# Editing a nanobody against a bacterial TfoX/Sxy family protein

The target is a bacterial TfoX/Sxy family protein: MGDAGARYSDEVGVFADELLDTFAPLGEVTWKKMFGGAGVFVDGSMFGLIDTEAKLHLKADDSNREQFETAGGVKHGRMPYYSVPSEVLEDDDKLLSWAKTSAEIATG

The starting nanobody, numbered sequentially rather than by an antibody scheme, is: QVQLQESGGGLVQAGGSLRLSCAASGSISKIRRWTWYRQAPGKQREWVATMTSGGSTYYASSVEGRFTLSRDNAKNTVYLQMNSLKPEDTAVYYCNLTIGWLEYWGQGTQVTVSS

Here is the predicted structure of the unmutated complex.
């Protein structure tokens, strides 16, 4: 937890830890601190990222991009990662389905 | 406040079966998922199985085909049916319940599989 002010960047780490439990069905999921956010990995391949505002993004390519765009997901800069809308984040059935596709893209 | 009570553990011979239960009590609202983990002495905690609120089930490869999740929503209880047990399944089994953004853990139930 950062102690310099009222808001703390450690929110990313707490969220990342929770995602490890959520994504356990996908394989060996880990995370690393990266530039104030976090990279989320399955079997050593990055399939997600958490930005500095603690917003989860998942890897996309031509096979799943439209799914994110239709649901209101936004591309993270020039990276092939799209934000996950709150509707999906709050429904583990949807979240696991979307993350499985991203994990396949990352490993595959 | 939510409390979890695991039950159904015990000593069983290899090839046998056990049924674990995890009952949630207290202020229970939107359940997101139920998860079983296990931990053998000297090893890291291992994910075993997950059931989402929608009823989808996922299993670790080491138990797939042998273990089955089910639930009774009226009782806020999840069950883990463990068949064809092996000595390698010997561990303390922990129930984890996620409600909203919070996780709750049971105290664990010992499963011992003798050869």
């Amino acid at each position: 937890m950062g102690d310099a002010g009222a808001r703390y960047s450690d929110e990313v780490g707490v969220f990342a830890d929770e995602l490890l439990d959520t994504f356990a069905p996908l394989g060996e999921v880990t995370w690393k601190k990266m530039f104030g956010g976090a990279g989320v990995f399955v079997d050593g391949s990055m399939f997600g990222l958490i930005d500095t505002e603690a917003k989860l993004h998942l890897k996309a390519d031509d096979s799943n991009r439209e799914q994110f765009e239709t649901a209101g997901g936004v591309k993270h800069g020039r990276m092939p990662y799209y934000s996950v809308p709150s509707e999906v984040l709050e429904d583990d059935d949807k979240l696991l389905s979307w993350a499985k596709t991203s994990a396949e893209i990352a490993t595959g | 406040q939510v409390q979890l009570q695991e039950s159904g553990g015990g000593l069983v011979q290899a090839g046998g079966s056990l049924r674990l239960s995890c009952a949630a009590s207290g202020s229970i609202s939107k359940i997101r998922r139920w998860t079983w983990y296990r931990q053998a002495p000297g090893k890291q905690r291992e994910w075993v199985a997950t059931m989402t609120s929608g009823g989808s089930t996922y299993y670790a490869s080491s138990v797939e085909g042998r273990f089955t999740l089910s639930r009774d929503n009226a009782k806020n209880t999840v069950y883990l049916q463990m068949n064809s047990l092996k000595p390698e399944d010997t561990a303390v089994y922990y129930c984890n319940l996620t409600i909203g953004w919070l996780e709750y853990w049971g105290q664990g139930t010992q499963v011992t599989v003798s050869s």

Nothing here has been assayed; all structures and effects on binding are a model's predictions.

## Round 1: W101Y

Is W101Y likely to strengthen binding? Yes, the model predicts so. In the binder's CDR3 loop, W101 rests against target F15, whereas the smaller, more polar tyrosine only grazes target E18. These contacts don't explain the gain. The variant becomes the parent sequence, the base for further edits.

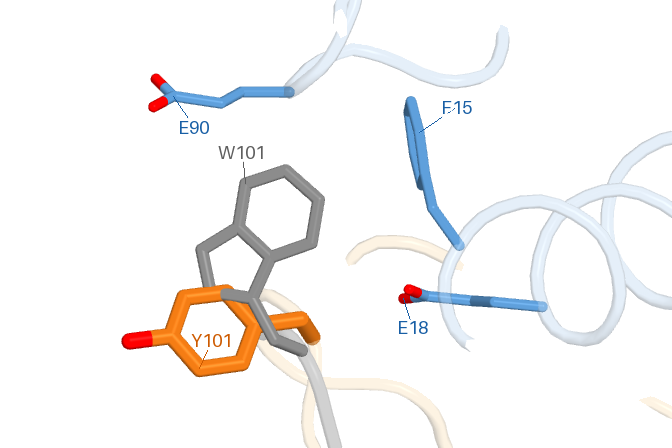
W101Y, with the old side chain in gray, the new one in orange, and target F15, E18 and E90 in blue. These views use one predicted model apiece and draw its polar contacts as dashes; only those that persist from model to model count as bonds in the text.

## Round 2: R32K

If the R32K variant were made, would it lose grip on the target? Yes, its grip is predicted to loosen. At this CDR1 position, arginine and lysine both lie against target D92 and form a salt bridge with it, so the contacts leave the drop unexplained. The parent sequence keeps R32.

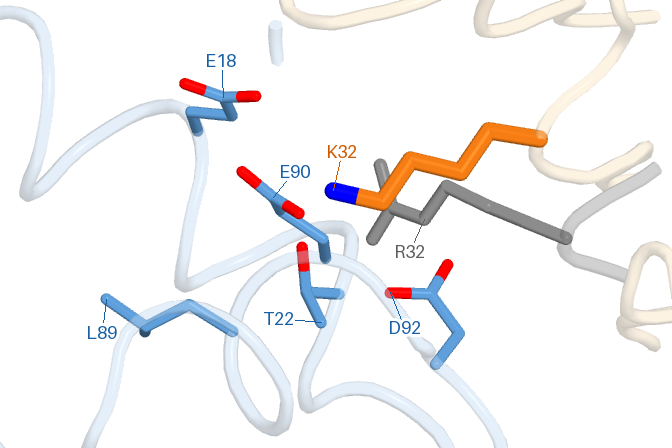
R32K near target L89, E90 and D92.

## Round 3: R33S, G54P and Y101E

Do R33S, G54P and Y101E strengthen or weaken the complex? They weaken it in the model, and are dropped. Binder R33 had a hydrogen bond to target T22 and a salt bridge to D92, while the backbone of binder G54 bonded to target D93. Serine lacks arginine's reach and charge, and proline has no backbone NH.

The nanobody now docks differently: S33 brushes target K32, P54 meets target S45, and E101 presses against the like charge of target E28. Any of the edits could contribute.

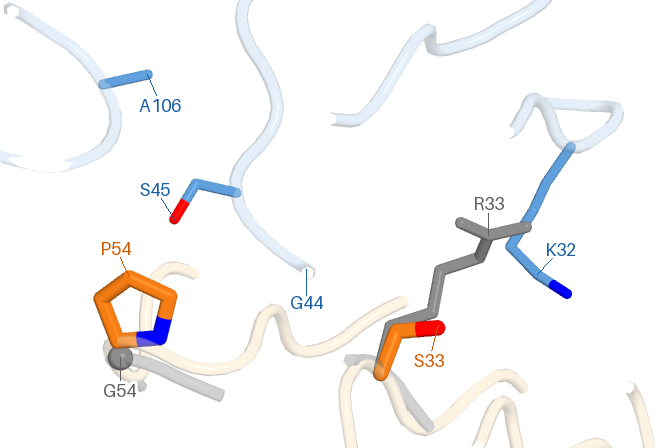
R33S and G54P near target K32 and S45, with the old binder laid onto the new pose.

## Round 4: R32K, G54S and G55V

Where does the variant with R32K, G54S and G55V land relative to the parent sequence? Far below it, with no reliably predicted binding mode. In the parent sequence, R32 pairs with target D92, and both CDR2 glycines sit by target D93, with G54 bonding through its backbone. Glycine allows turns that other residues resist, so the loop may be distorted, though R32K also hurt alone.

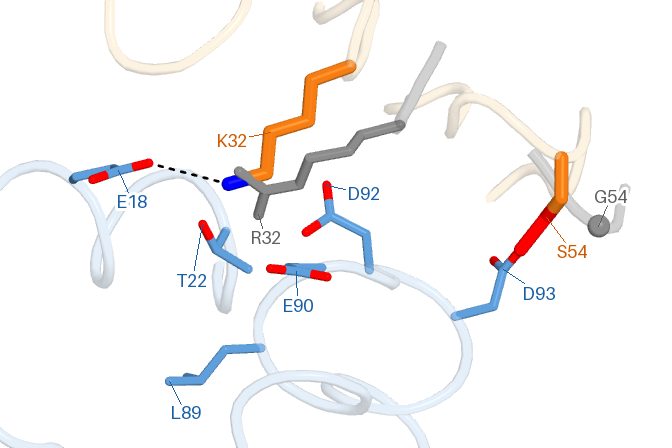
R32K and G54S near target L89, D92 and D93.

## Round 5: R33Y, G100N and Y101W

Would R33Y, G100N and Y101W be a step backward for this binder? Yes, predicted binding worsens sharply, and the model cannot settle on a pose. Binder G100 has no stable contact to lose, and Y101W undoes the earlier gain. R33Y removes the charge that pairs with target D92, making it a plausible but unisolated cause.

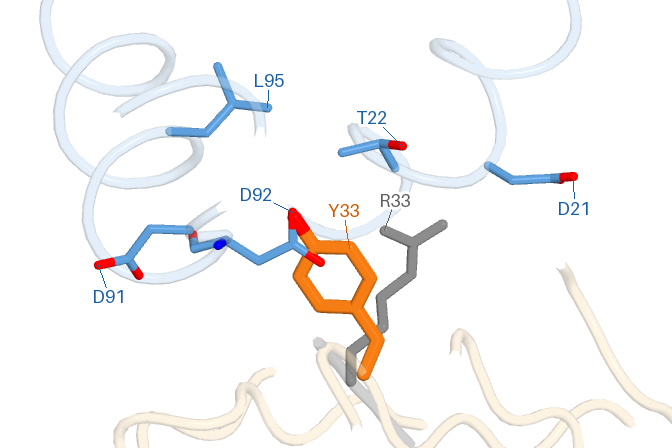
R33Y laid onto the earlier pose, near target D21, T22 and D92.

## Round 6: Y58N

Is Y58N likely to strengthen binding? No, it is predicted to weaken it greatly. In CDR2, the ring of Y58 covers target P25 and L96, a hydrophobic patch on a largely acidic surface. With asparagine, no convincing complex emerges, probably because a short polar side chain covers that patch poorly.

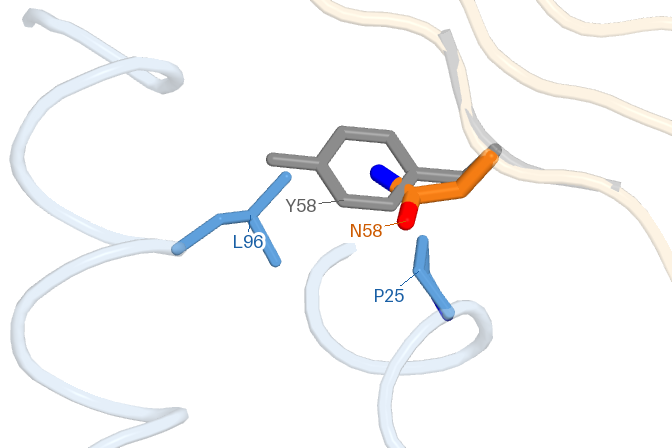
Y58N laid onto the earlier pose, beside target P25 and L96.

## Round 7: R33S, T52H and S56I

If the variant with R33S, T52H and S56I were made, would it lose grip? Yes, its modelled grip loosens badly and its placement becomes uncertain. Binder R33 bridges to target D92, and binder T52 and S56 both hydrogen-bond to target D93. Removing the charge and both hydroxyls together may leave this acidic pair short of partners. The parent sequence still carries only W101Y.

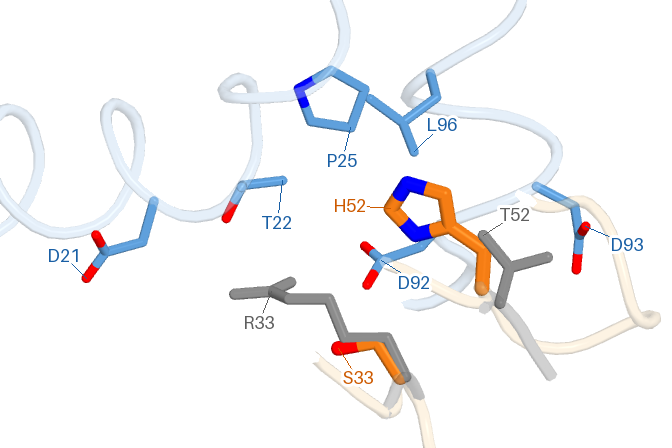
T52H and R33S laid onto the earlier pose, near target T22, D92 and D93.

## Round 8: R32K, G100N and E103R

Do R32K, G100N and E103R strengthen or weaken the complex? They are predicted to strengthen it, and all three enter the parent sequence. In CDR3, E103 held a negative charge near target D21. Arginine instead forms a salt bridge with D21 and also leans on target D17.

Binder K32 keeps the bridge to target D92 and adds a hydrogen bond to the backbone of target L89, while binder N100 finds no lasting partner. Turning repulsion into attraction is the likeliest explanation, since R32K alone did worse, but E103R is not tested separately.

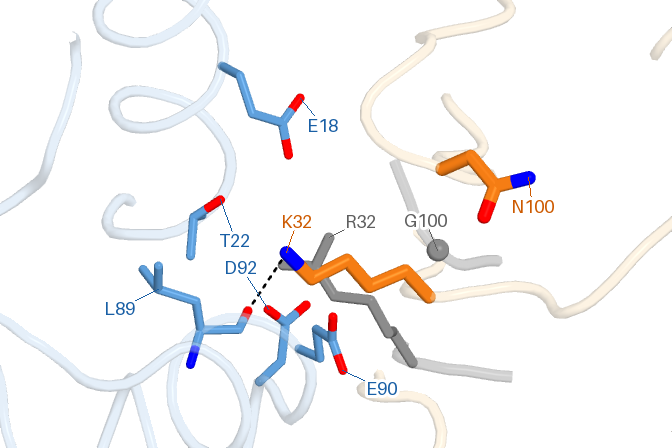
R32K and G100N, shown with target E18, L89 and D92.

## Round 9: S56G, Y58K and Y101F

Where does the variant with S56G, Y58K and Y101F land relative to the parent sequence? Far below it in the predictions, without a trustworthy pose. The binder gives up the S56 hydroxyl that bonds to target D93 and the Y58 ring over target P25 and L96. Y101F, beside target E18, is chemically milder. The result echoes Y58N, though the blame cannot be divided.

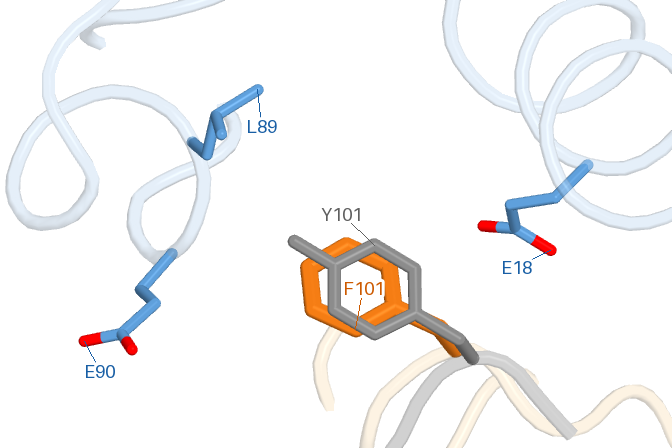
Y101F laid onto the earlier pose, near target E18, L89 and E90.

## Round 10: Y58I, Y101R and R103Y

Would Y58I, Y101R and R103Y be a step backward? Yes, a long one: expected binding falls and the docking is unresolved. Isoleucine is hydrophobic but may not span target P25 and L96 as a ring does. The binder also loses Y101's ring against target E18 and R103's charge at target D21, so several causes are possible.

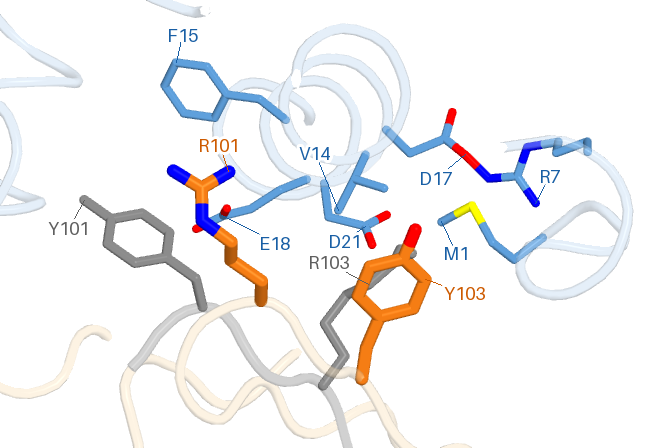
R103Y and Y101R near target D17, E18 and D21.

## Round 11: Y58R, T98Y and Y101R

Are Y58R, T98Y and Y101R likely to strengthen binding? No, predicted binding is much weaker, with no dependable pose. Extra arginines might seem to suit an acidic target, but binder position 58 faces nonpolar target P25 and L96. The other edits change the binder near target E18, which T98 skims and Y101 rests on, and may add crowding.

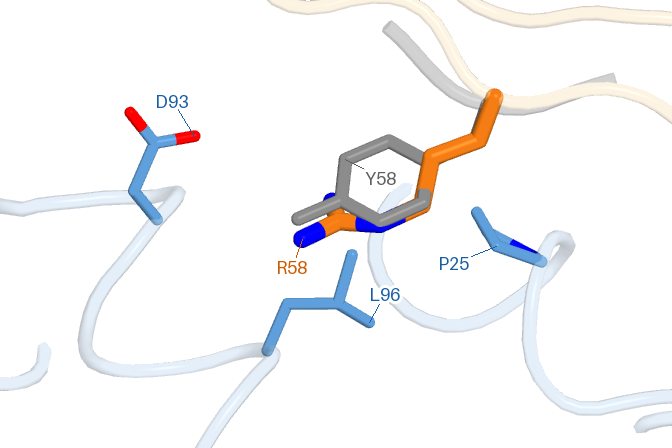
Y58R beside target P25, D93 and L96.

## Round 12: K32L, S56G and T98D

If the variant with K32L, S56G and T98D were made, would it lose grip? Yes, severely, according to the model, which can no longer place it with confidence. Leucine cannot keep binder K32's salt bridge to target D92, glycine lacks the hydroxyl for target D93, and aspartate brings negative charge near target E18. Each plausibly worsens the match to an acidic surface.

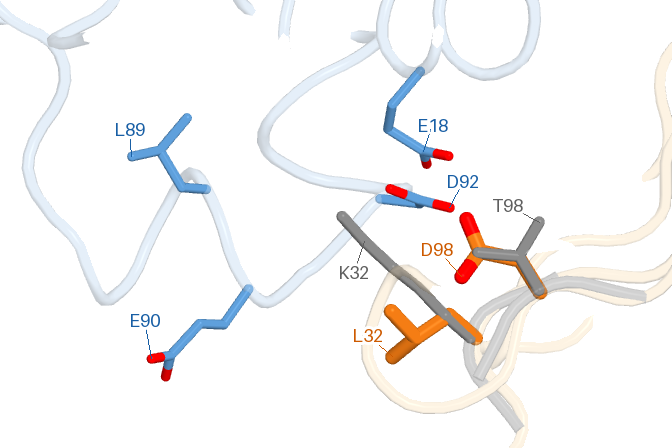
K32L and T98D laid onto the earlier pose, near target E18, L89 and D92.

## Round 13: S56P and Y58S

Do S56P and Y58S strengthen or weaken the complex? They greatly weaken the predicted complex, leaving its geometry in doubt. Proline removes the hydroxyl that bonds to target D93 and constrains CDR2, while serine is probably too small and polar to cover target P25 and L96. The parent sequence remains that of round 8.

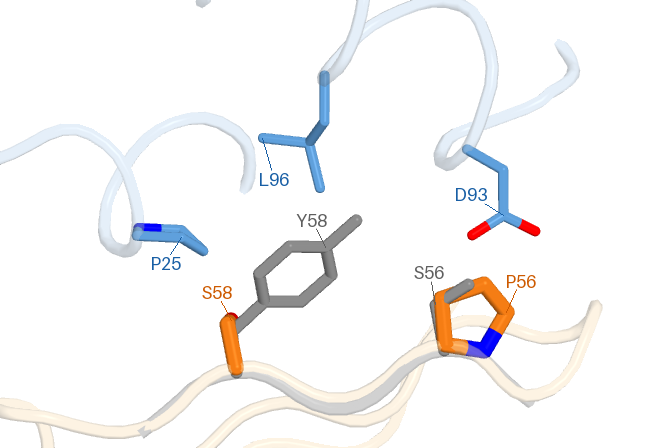
Y58S and S56P laid onto the earlier pose, near target P25, D93 and L96.

## Round 14: I31F, W34M and Y101K

Where does the variant with I31F, W34M and Y101K land relative to the parent sequence? Above it in predicted binding, so all three are kept. CDR1 positions 31 and 34 make no consistent target contact before or after, and Y101K gives up packing against target E18 without finding a replacement.

Elsewhere, binder K32 gains a salt bridge to E18. The edits may act indirectly by shifting the loops, but their own contacts don't account for the improvement.

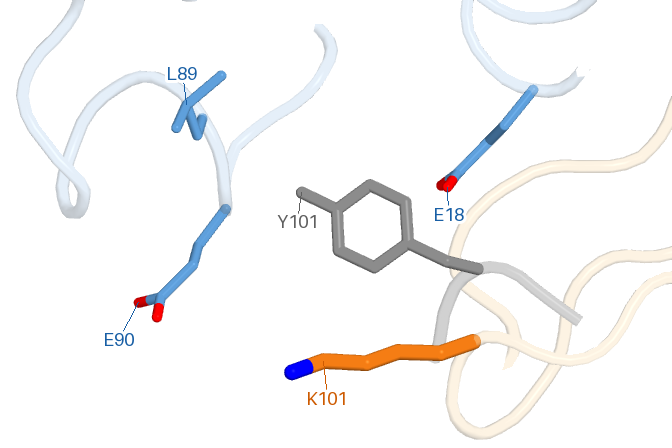
Y101K, shown with target E18, L89 and E90.

## Round 15: T52D and S56R

Would T52D and S56R be a step backward? Yes, computed binding is far worse, with no clear docking arrangement. Binder T52 nestles against target D92 and D93, and both it and S56 hydrogen-bond to D93. An aspartate there would probably be repelled, and arginine, despite its suitable charge, may be too long to replace serine.

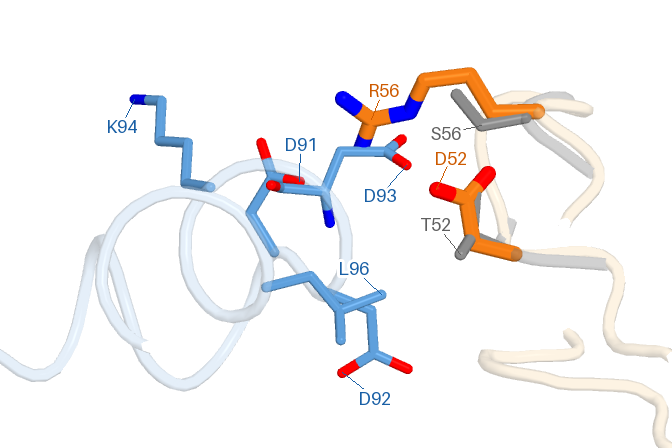
T52D and S56R laid onto the earlier pose, near target D92, D93 and K94.

## Round 16: Y58P

Is Y58P likely to strengthen binding? No, it is expected to weaken it, though the drop is less drastic than Y58N's in an earlier parent sequence. Proline still touches target P25 but loses target L96, while binder framework residue Y37 gains packing against target D21. A small nonpolar ring seems to do only part of tyrosine's job, and Y58 stays.

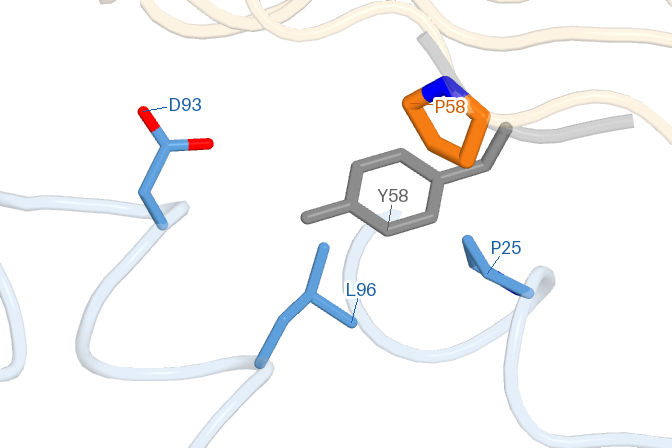
Y58P beside target P25, D93 and L96.

## Round 17: N96R and T98S

If the variant with N96R and T98S were made, would it lose grip? No, its grip is predicted to tighten, and both CDR3 edits are kept. Binder N96 hardly reached target D21, but arginine forms salt bridges with both E18 and D21. Binder S98 hydrogen-bonds to target E18, where threonine had no regular contact.

Nearby, binder R33 gains a salt bridge and T35 a hydrogen bond to target D21, while binder K32 and R103 lose their bridges to target E18 and D21, respectively. The rearranged network appears to suit this acidic pair better, though neither edit can take sole credit.

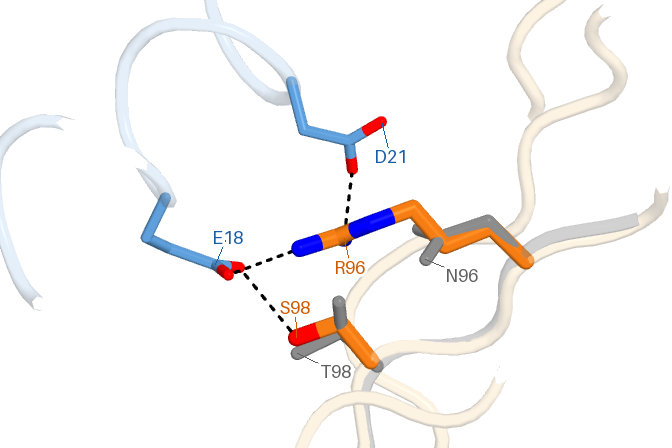
N96R and T98S beside target E18 and D21.

## Round 18: T52H, G54K and Y58V

Do T52H, G54K and Y58V strengthen or weaken the complex? They weaken it greatly in the model, despite several new contacts. Binder H52 keeps a hydrogen bond to target D93, K54 bridges to target D91, binder K32 regains target E18, and R103 engages target D17.

However, V58 touches only target P25, losing tyrosine's contact with target L96 and its hydrogen bond to D93, and binder R33 loses a bridge to target E18. The added charge pairs apparently cannot offset these losses.

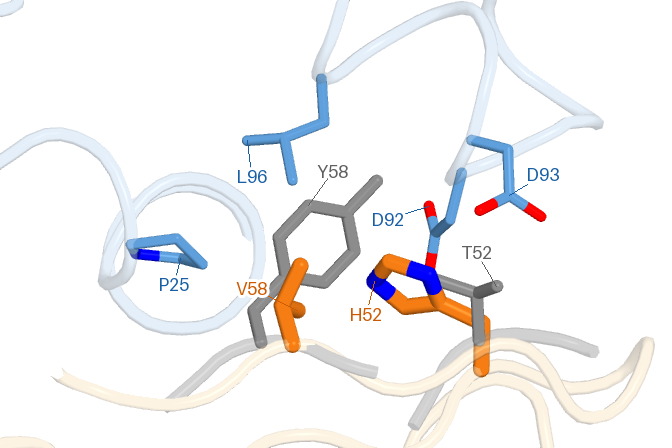
T52H and Y58V near target P25, D92, D93 and L96.

## The final design

The best design comes from round 17. Relative to the start, it carries I31F, R32K, W34M, N96R, T98S, G100N, W101K and E103R. It is predicted to bind far better, with a confidently modelled interface.

Its sequence is: QVQLQESGGGLVQAGGSLRLSCAASGSISKFKRMTWYRQAPGKQREWVATMTSGGSTYYASSVEGRFTLSRDNAKNTVYLQMNSLKPEDTAVYYCRLSINKLRYWGQGTQVTVSS

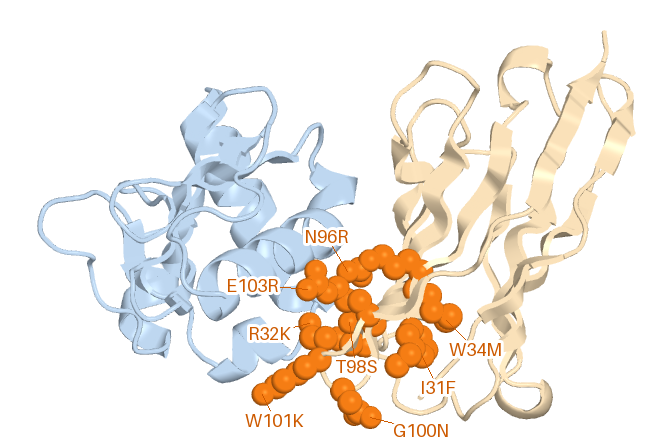
The final complex, with the target pale blue, the binder pale orange, and side chains that differ from the start as orange spheres.

## What this target wants from a binder

The predictions favor positive charges and hydrogen-bond donors facing the target's acidic helices. Around target E18 and D21, that means binder arginines at 33, 96 and 103, supported by the hydroxyls of T35, Y37 and S98. Binder K32 and R33 pair with target D92, while the small hydroxyl side chains of T52 and S56 serve target D93. Most of these preferences are inferred from contacts and combined edits.

They also favor aromatic cover for the nonpolar patch, with binder W47 on target A24 and P25, and binder Y58 on target P25 and L96. Every variant that replaces Y58 fares worse, including two single edits. Binder position 101, by contrast, needs no ring.

The predictions argue against placing negative charges beside the target's carboxylates, removing R33, or disturbing the small CDR2 residues at 52 and 54 to 56. Added positive charge looks useful where it reaches an acidic partner while leaving the existing packing and hydrogen bonds intact.